The target is a lipocalin-like domain-containing protein from Burkholderiales.

Target sequence: MFRRHFIFLAPACAALAACEQSPDAADDTRDQLVGTWLREIEEGGVKARRVLVLQTNGKFTETTRITAADGAEKLVTGEGDWLFDGRNFKRRYARVDGGRIQFATFEVKFPSRTEFIGVDNVRKVQVTYRRVVDGTGA

Starting minibinder: SRRARLREAARAILAALRRNRKNLDPDMEQARGILLAEAGFDLETVLENPGPRPGESDDEAFERYERAR

This is the structural model for those sequences.
Amino acid sequence: MFRRHFIFLAPACAALAACEQSPDAADDTRDQLVGTWLREIEEGGVKARRVLVLQTNGKFTETTRITAADGAEKLVTGEGDWLFDGRNFKRRYARVDGGRIQFATFEVKFPSRTEFIGVDNVRKVQVTYRRVVDGTGA
Amino acid sequence: SRRARLREAARAILAALRRNRKNLDPDMEQARGILLAEAGFDLETVLENPGPRPGESDDEAFERYERAR
Repeated sequence: MFRRHFIFLAPACAALAACEQSPDAADDTRDQLVGTWLREIEEGGVKARRVLVLQTNGKFTETTRITAADGAEKLVTGEGDWLFDGRNFKRRYARVDGGRIQFATFEVKFPSRTEFIGVDNVRKVQVTYRRVVDGTGA
Repeated sequence: SRRARLREAARAILAALRRNRKNLDPDMEQARGILLAEAGFDLETVLENPGPRPGESDDEAFERYERAR
């Protein structure tokens, strides 16, 4: 007798709860961030090509090819943990011996499925990443 | 020479830090630090004295940065 009424009510309650939760929108944004992203930058005679890999498990790697004006190149790698907290995309870099822990924090916007913009509210700058195929090198 | 090109890249970076430090690309922070260090600059020392002085040219500021290391 009670079981028949609870069966009919349970699906409706679950559907309403799922539709109204703020954490679901954050999970969608997190899922959009997963993948491989490319950024190319030129500043002060220096070029950088950065590939950022955001993994589902909350790990990231980044590889940056830095090119000086004379064409000399250096390849720099970074790794650590990332998250999206409902507003900010945050990366915490693994400490290198003798170094300090470094952080990167951005508000994110998605102009499309293949592009995200990070907004650094402290420096008042925007950075743009373009989605690329997994395995793309720096 | 590679050394001369590295010095010129450092000059450009230091001029950018002097003029517009707050609005510089945060994703280039590591690259700037690496190139400055290879050119013999301590970024902390430069950041303490990045601003222009009255009548000082970019070349004069660069010489000041070199002395401050």

All structures and outcomes here are computed predictions, and none has been confirmed by experiment.

The first mutant, I34G, is predicted to be deleterious. In the starting design, I34 on the binder's helix 2 rests against target K74 and V76. With glycine there, the model cannot place the binder with confidence. Glycine offers no side chain to cover that surface and tends to loosen helices, and either could be responsible.

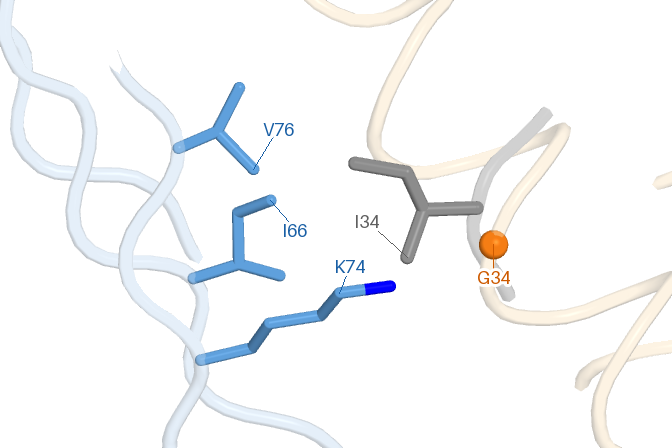
I34G beside target I66, K74 and V76, with the old side chain in gray, the new one in orange and target residues in blue. Here and below, any dashes link polar atoms that lie close in one sampled model; the discussion ignores those that don't recur across predictions.

D25E also underperforms the starting design in silico. From the loop before helix 2, the binder's D25 forms a salt bridge with target R39 and a backbone hydrogen bond to target E43. Glutamate keeps the charge, yet the binding mode becomes uncertain, which suggests that side-chain length matters here.

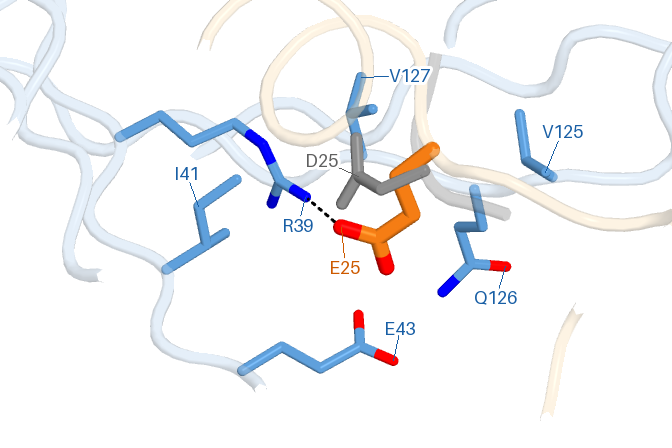
D25E with target R39, I41 and E43.

D27W is far less likely to bind, by the model. The binder's D27, early in helix 2, pairs with target R39 and R50 and hydrogen-bonds to target Y129. Tryptophan removes the negative charge and puts a bulky ring where a small acid fits, probably explaining why no reliable complex emerges.

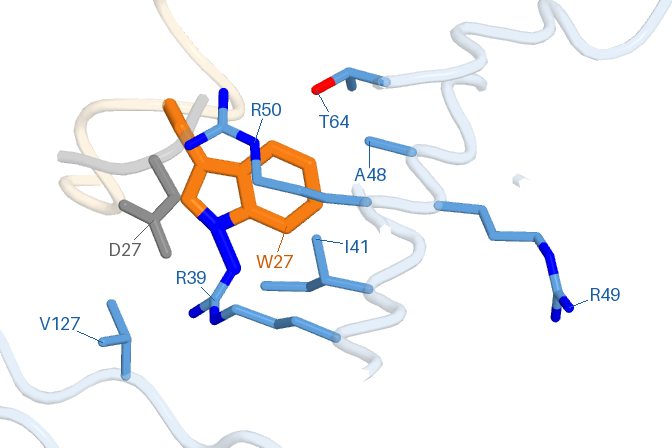
D27W with target R39, R50 and T64.

With R32F, the modelled interaction gets stronger. Arginine at this helix 2 position forms a salt bridge with target E43, whereas phenylalanine lies against both E43 and target V46. Covering that partly nonpolar surface seems worth more than the ion pair. Elsewhere, binder R5 gains a salt bridge to target D70 and binder Q30 a hydrogen bond to target R50, while binder D25 and P26 give up some contacts. This becomes the best design so far.

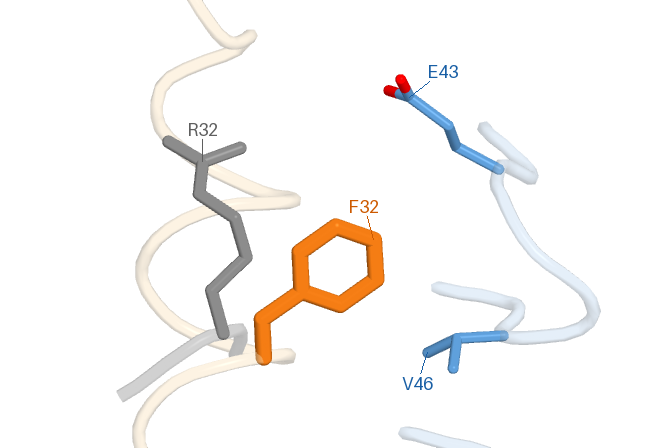
R32F with target E43 and V46.

R5K+L35Q is predicted to be deleterious, so it is dropped. On binder helix 1, lysine only grazes target D70, losing arginine's salt bridge. On helix 2, L35 covers target V46, I66 and A68, but glutamine keeps only A68. A polar amide is a poor match for that hydrophobic patch, although the two mutations' effects cannot be separated.

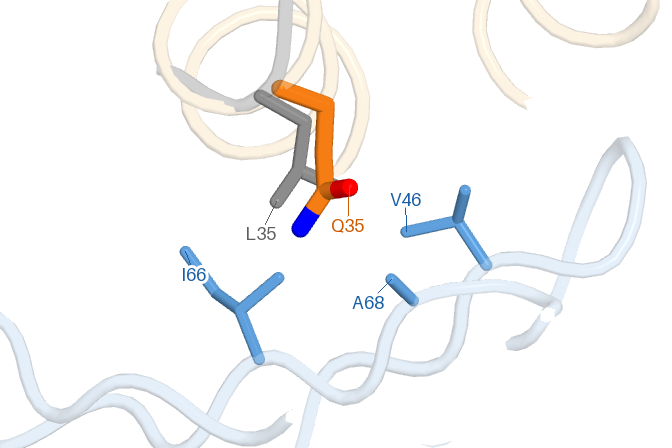
L35Q with target V46, I66 and A68.

A16F outperforms the best design so far in silico and is carried forward. Alanine on binder helix 1 hardly reaches target E43 and G44, while phenylalanine settles against both. Glycine leaves its backbone exposed, so a larger binder side chain plausibly has room to lie over it.

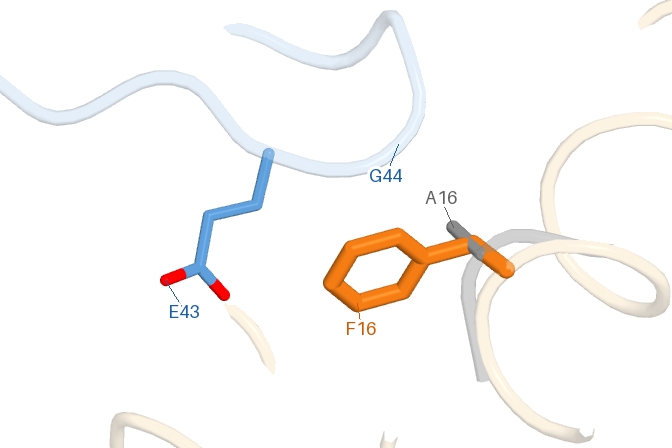
A16F with target E43 and G44.

N20R is predicted to be neutral and is not kept. Neither residue at this binder loop position makes lasting contact with the target. Nearby, binder N23 picks up a hydrogen bond to the backbone of target R123, with no evident benefit.

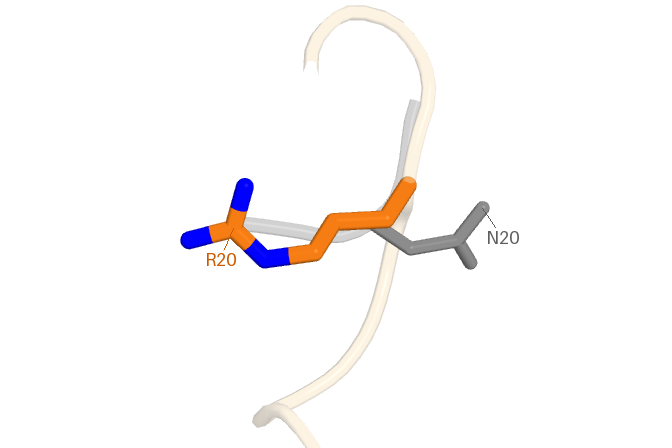
N20R, with no target residue close enough to be drawn.

F16N leaves the modelled interaction about as strong as before. Asparagine only brushes target E43 and G44, where the binder's phenylalanine sits snugly. The contacts do not explain why that loss is tolerated, but an aromatic ring is apparently not essential. F16 stays.

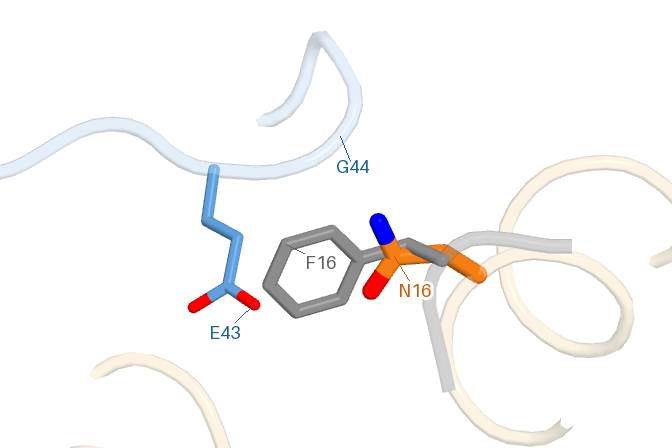
F16N with target E43 and G44.

A31G, by the model, makes binding much less likely. The methyl group of A31, in binder helix 2, meets target I66, and without it the model finds no dependable placement. Glycine may both leave a gap and destabilize the helix.

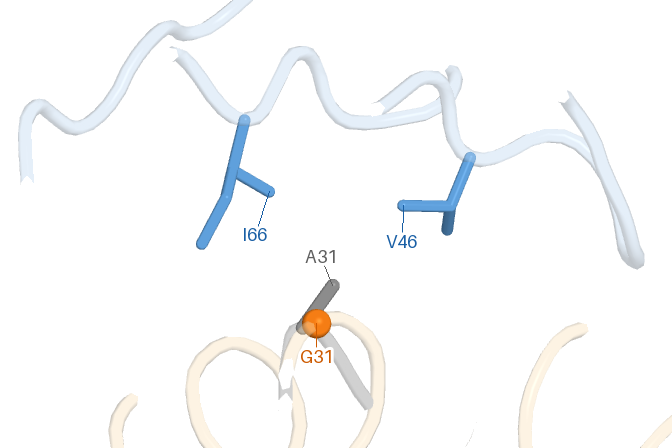
A31G laid onto the earlier design's pose, with target V46 and I66.

The double mutant A12R+M28I is more likely to bind, by the model. On binder helix 1, A12 only skims target G44, while arginine reaches target A69. On helix 2, isoleucine keeps methionine's contacts with target I41 and E43 and trades A48 for E42. Binder P26 loses touch with target R123, and binder F32 with E43. Longer reach at 12 or a different fit at 28 could account for the gain, and both mutations are kept.

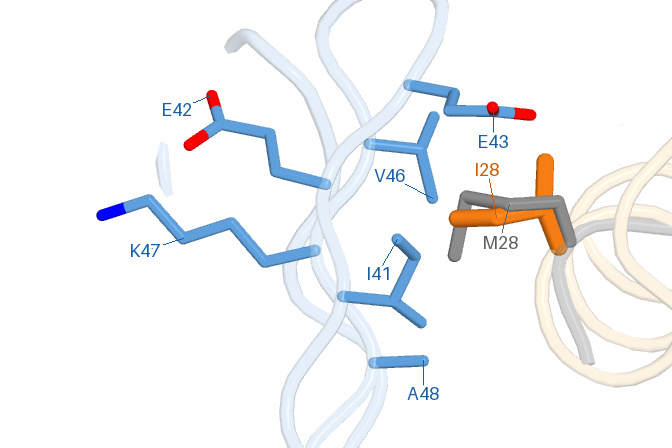
M28I with target I41, E42, E43 and A48.

F16P+Q30E is predicted to be strongly deleterious. Proline loses the binder's contact with target G44 at this position and may distort helix 1, where R5, R12 and I13 also lose contacts, although I13 now meets G44. At binder position 30, glutamate turns the hydrogen bond with target R50 into a salt bridge but no longer touches target I101. It also brings negative charge near target E62 and D97. Either mutation could be at fault, and neither is kept.

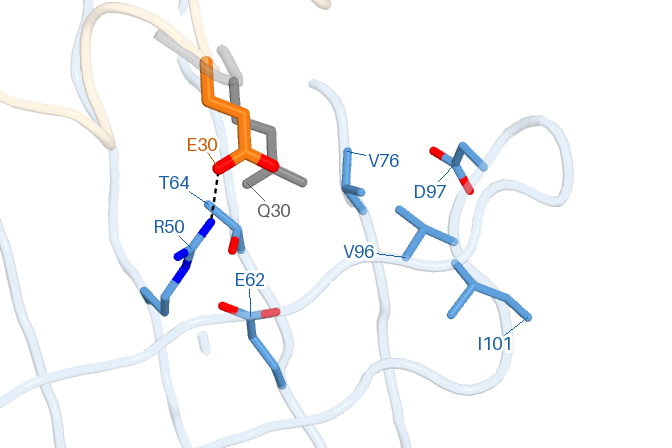
Q30E with target R50, E62, D97 and I101.

R12K performs about the same in silico as the best design so far. Lysine keeps the binder's positive charge but makes only glancing contact with target A69, suggesting that arginine's closer fit there adds little. R12 remains.

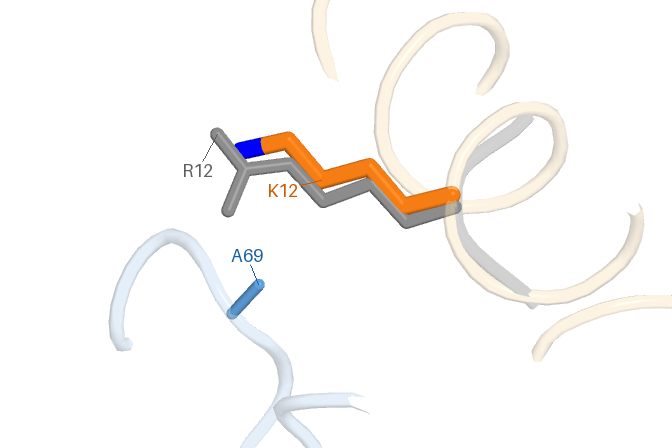
R12K with target A69.

The modelled interaction gets much weaker with Q30N+A31F. These neighbors on binder helix 2 normally engage target R50 and I101 (Q30) and I66 (A31), but the mutant cannot be positioned reliably. Asparagine may be too short, or phenylalanine too large. Together with A31G, this would fit a space sized for alanine, though A31F is not tested alone.

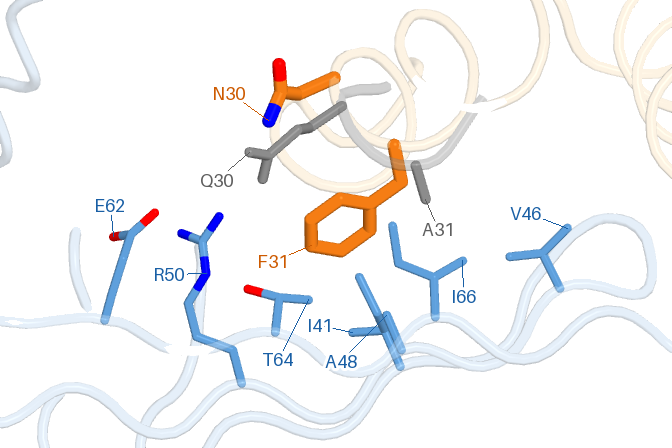
Q30N+A31F with target V46, A48, R50 and I66.

L14F is predicted to be neutral and is set aside. This position on binder helix 1 has no persistent target contact with either side chain, so the ring adds nothing to the interface.

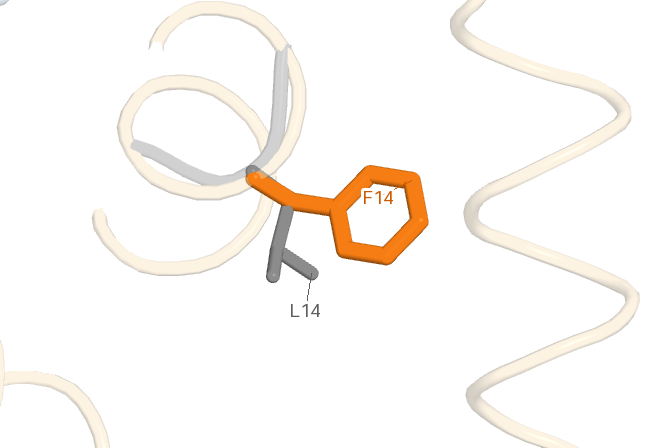
L14F, with no target residue near enough to be shown.

The reversion F16A underperforms in silico, so F16 stays. Alanine scarcely meets target G44. Binder Q30 also loses target I101 and binder I34 loses target I66 and V76, while binder F32 regains target E43. Since asparagine was tolerated earlier, position 16 may simply need more side chain than alanine provides.

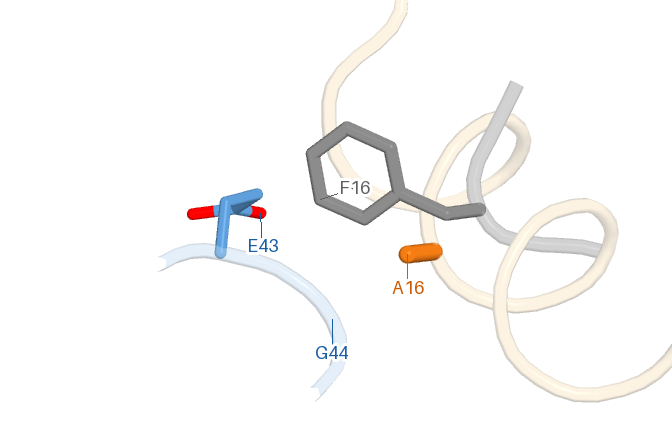
F16A with target E43 and G44.

I28L makes no real difference to the modelled interaction. Leucine on binder helix 2 still covers target I41 and E43 and gives up only E42. Either branched hydrophobic residue seems to serve, and I28 is retained.

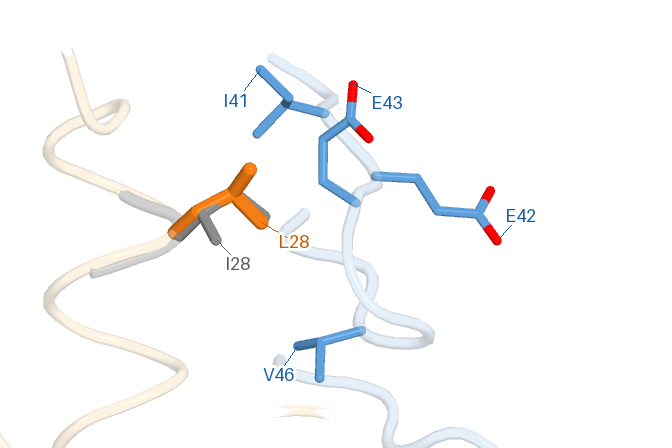
I28L with target I41, E42 and E43.

A9R is predicted to be beneficial and joins the best design so far. Alanine on binder helix 1 has no regular contact with the target, while arginine lies along target A68 and D70 and forms a salt bridge with D70. Binder R5 loses its own bridge to D70, so position 9 may be the better place from which to reach that acid. Binder D25 regains its backbone hydrogen bond to target E43, while binder R12 and I13 lose contact with target A69 and V46, respectively.

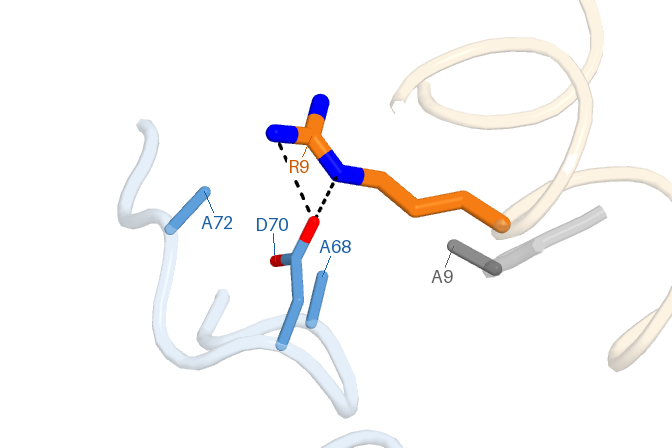
A9R with target A68, D70 and A72.

N23F+P26Y is less likely to bind, by the model, and is not adopted. Binder loop residue 23 makes only faint contacts near target V125 as either asparagine or phenylalanine. At the start of helix 2, P26 sits on target V125 and V127, whereas tyrosine meets target I101 instead. The binder shifts: its R5 and R12 gain contacts with target D70 and G44, but its F16 leaves G44 and its D25 leaves target I41 and E43. The added bulk may force this move, though neither mutation is isolated.

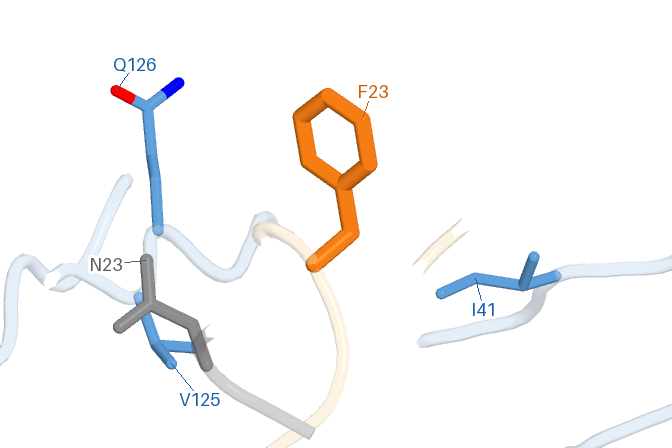
N23F, shown with the old binder laid onto the new pose, beside target I41, V125 and Q126.

The best design overall carries A9R+A12R+A16F+M28I+R32F. It far outperforms the starting design in silico, and its interface is predicted with confidence.

Final sequence: SRRARLRERARRILAFLRRNRKNLDPDIEQAFGILLAEAGFDLETVLENPGPRPGESDDEAFERYERAR

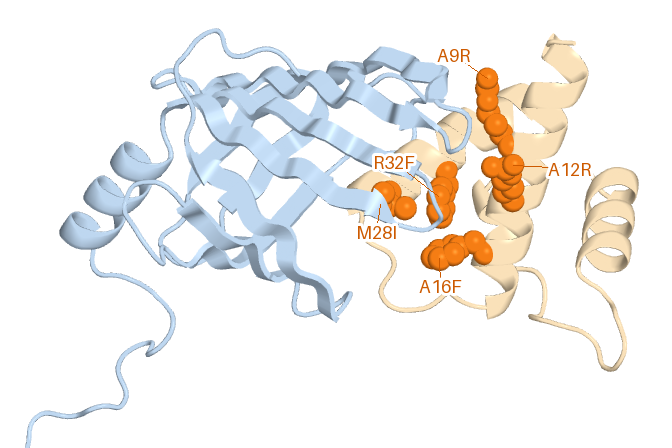
The whole final complex, with the target in pale blue, the binder in pale orange and the side chains that differ from the start as orange spheres.

For this target, the predictions favor an interface carried by binder helix 2 and the loop before it. Aspartates at binder positions 25 and 27 face the target's arginines, D25 pairing with R39 and D27 with both R39 and R50. Nonpolar binder residues cover the target's strands: proline at 26 on V125 and V127, isoleucine or leucine at 28 on I41, alanine at 31 on I66, phenylalanine at 32 on V46, isoleucine at 34 on I66, K74 and V76, and leucine at 35 on V46, I66 and A68. Binder Q30 hydrogen-bonds to target R50.

Around that core, the model favors arginine at binder position 9 for target D70, and phenylalanine or asparagine over alanine at 16, beside target G44. Position 12 accepts arginine or lysine, and the substitutions at 14 and 20 make little difference. The final model also pairs binder E29 with target R123, binder E38 with target K74, and binder D42 and E44 with target R100, although none of these is probed by mutation.

The predictions argue against glycine at binder positions 31 and 34, a longer acid at 25 and a bulky aromatic at 27. Proline at 16, lysine at 5, glutamine at 35, glutamate or asparagine at 30, and aromatics at 23, 26 or 31 also deserve caution, though each appears only in a double mutant that underperforms in silico.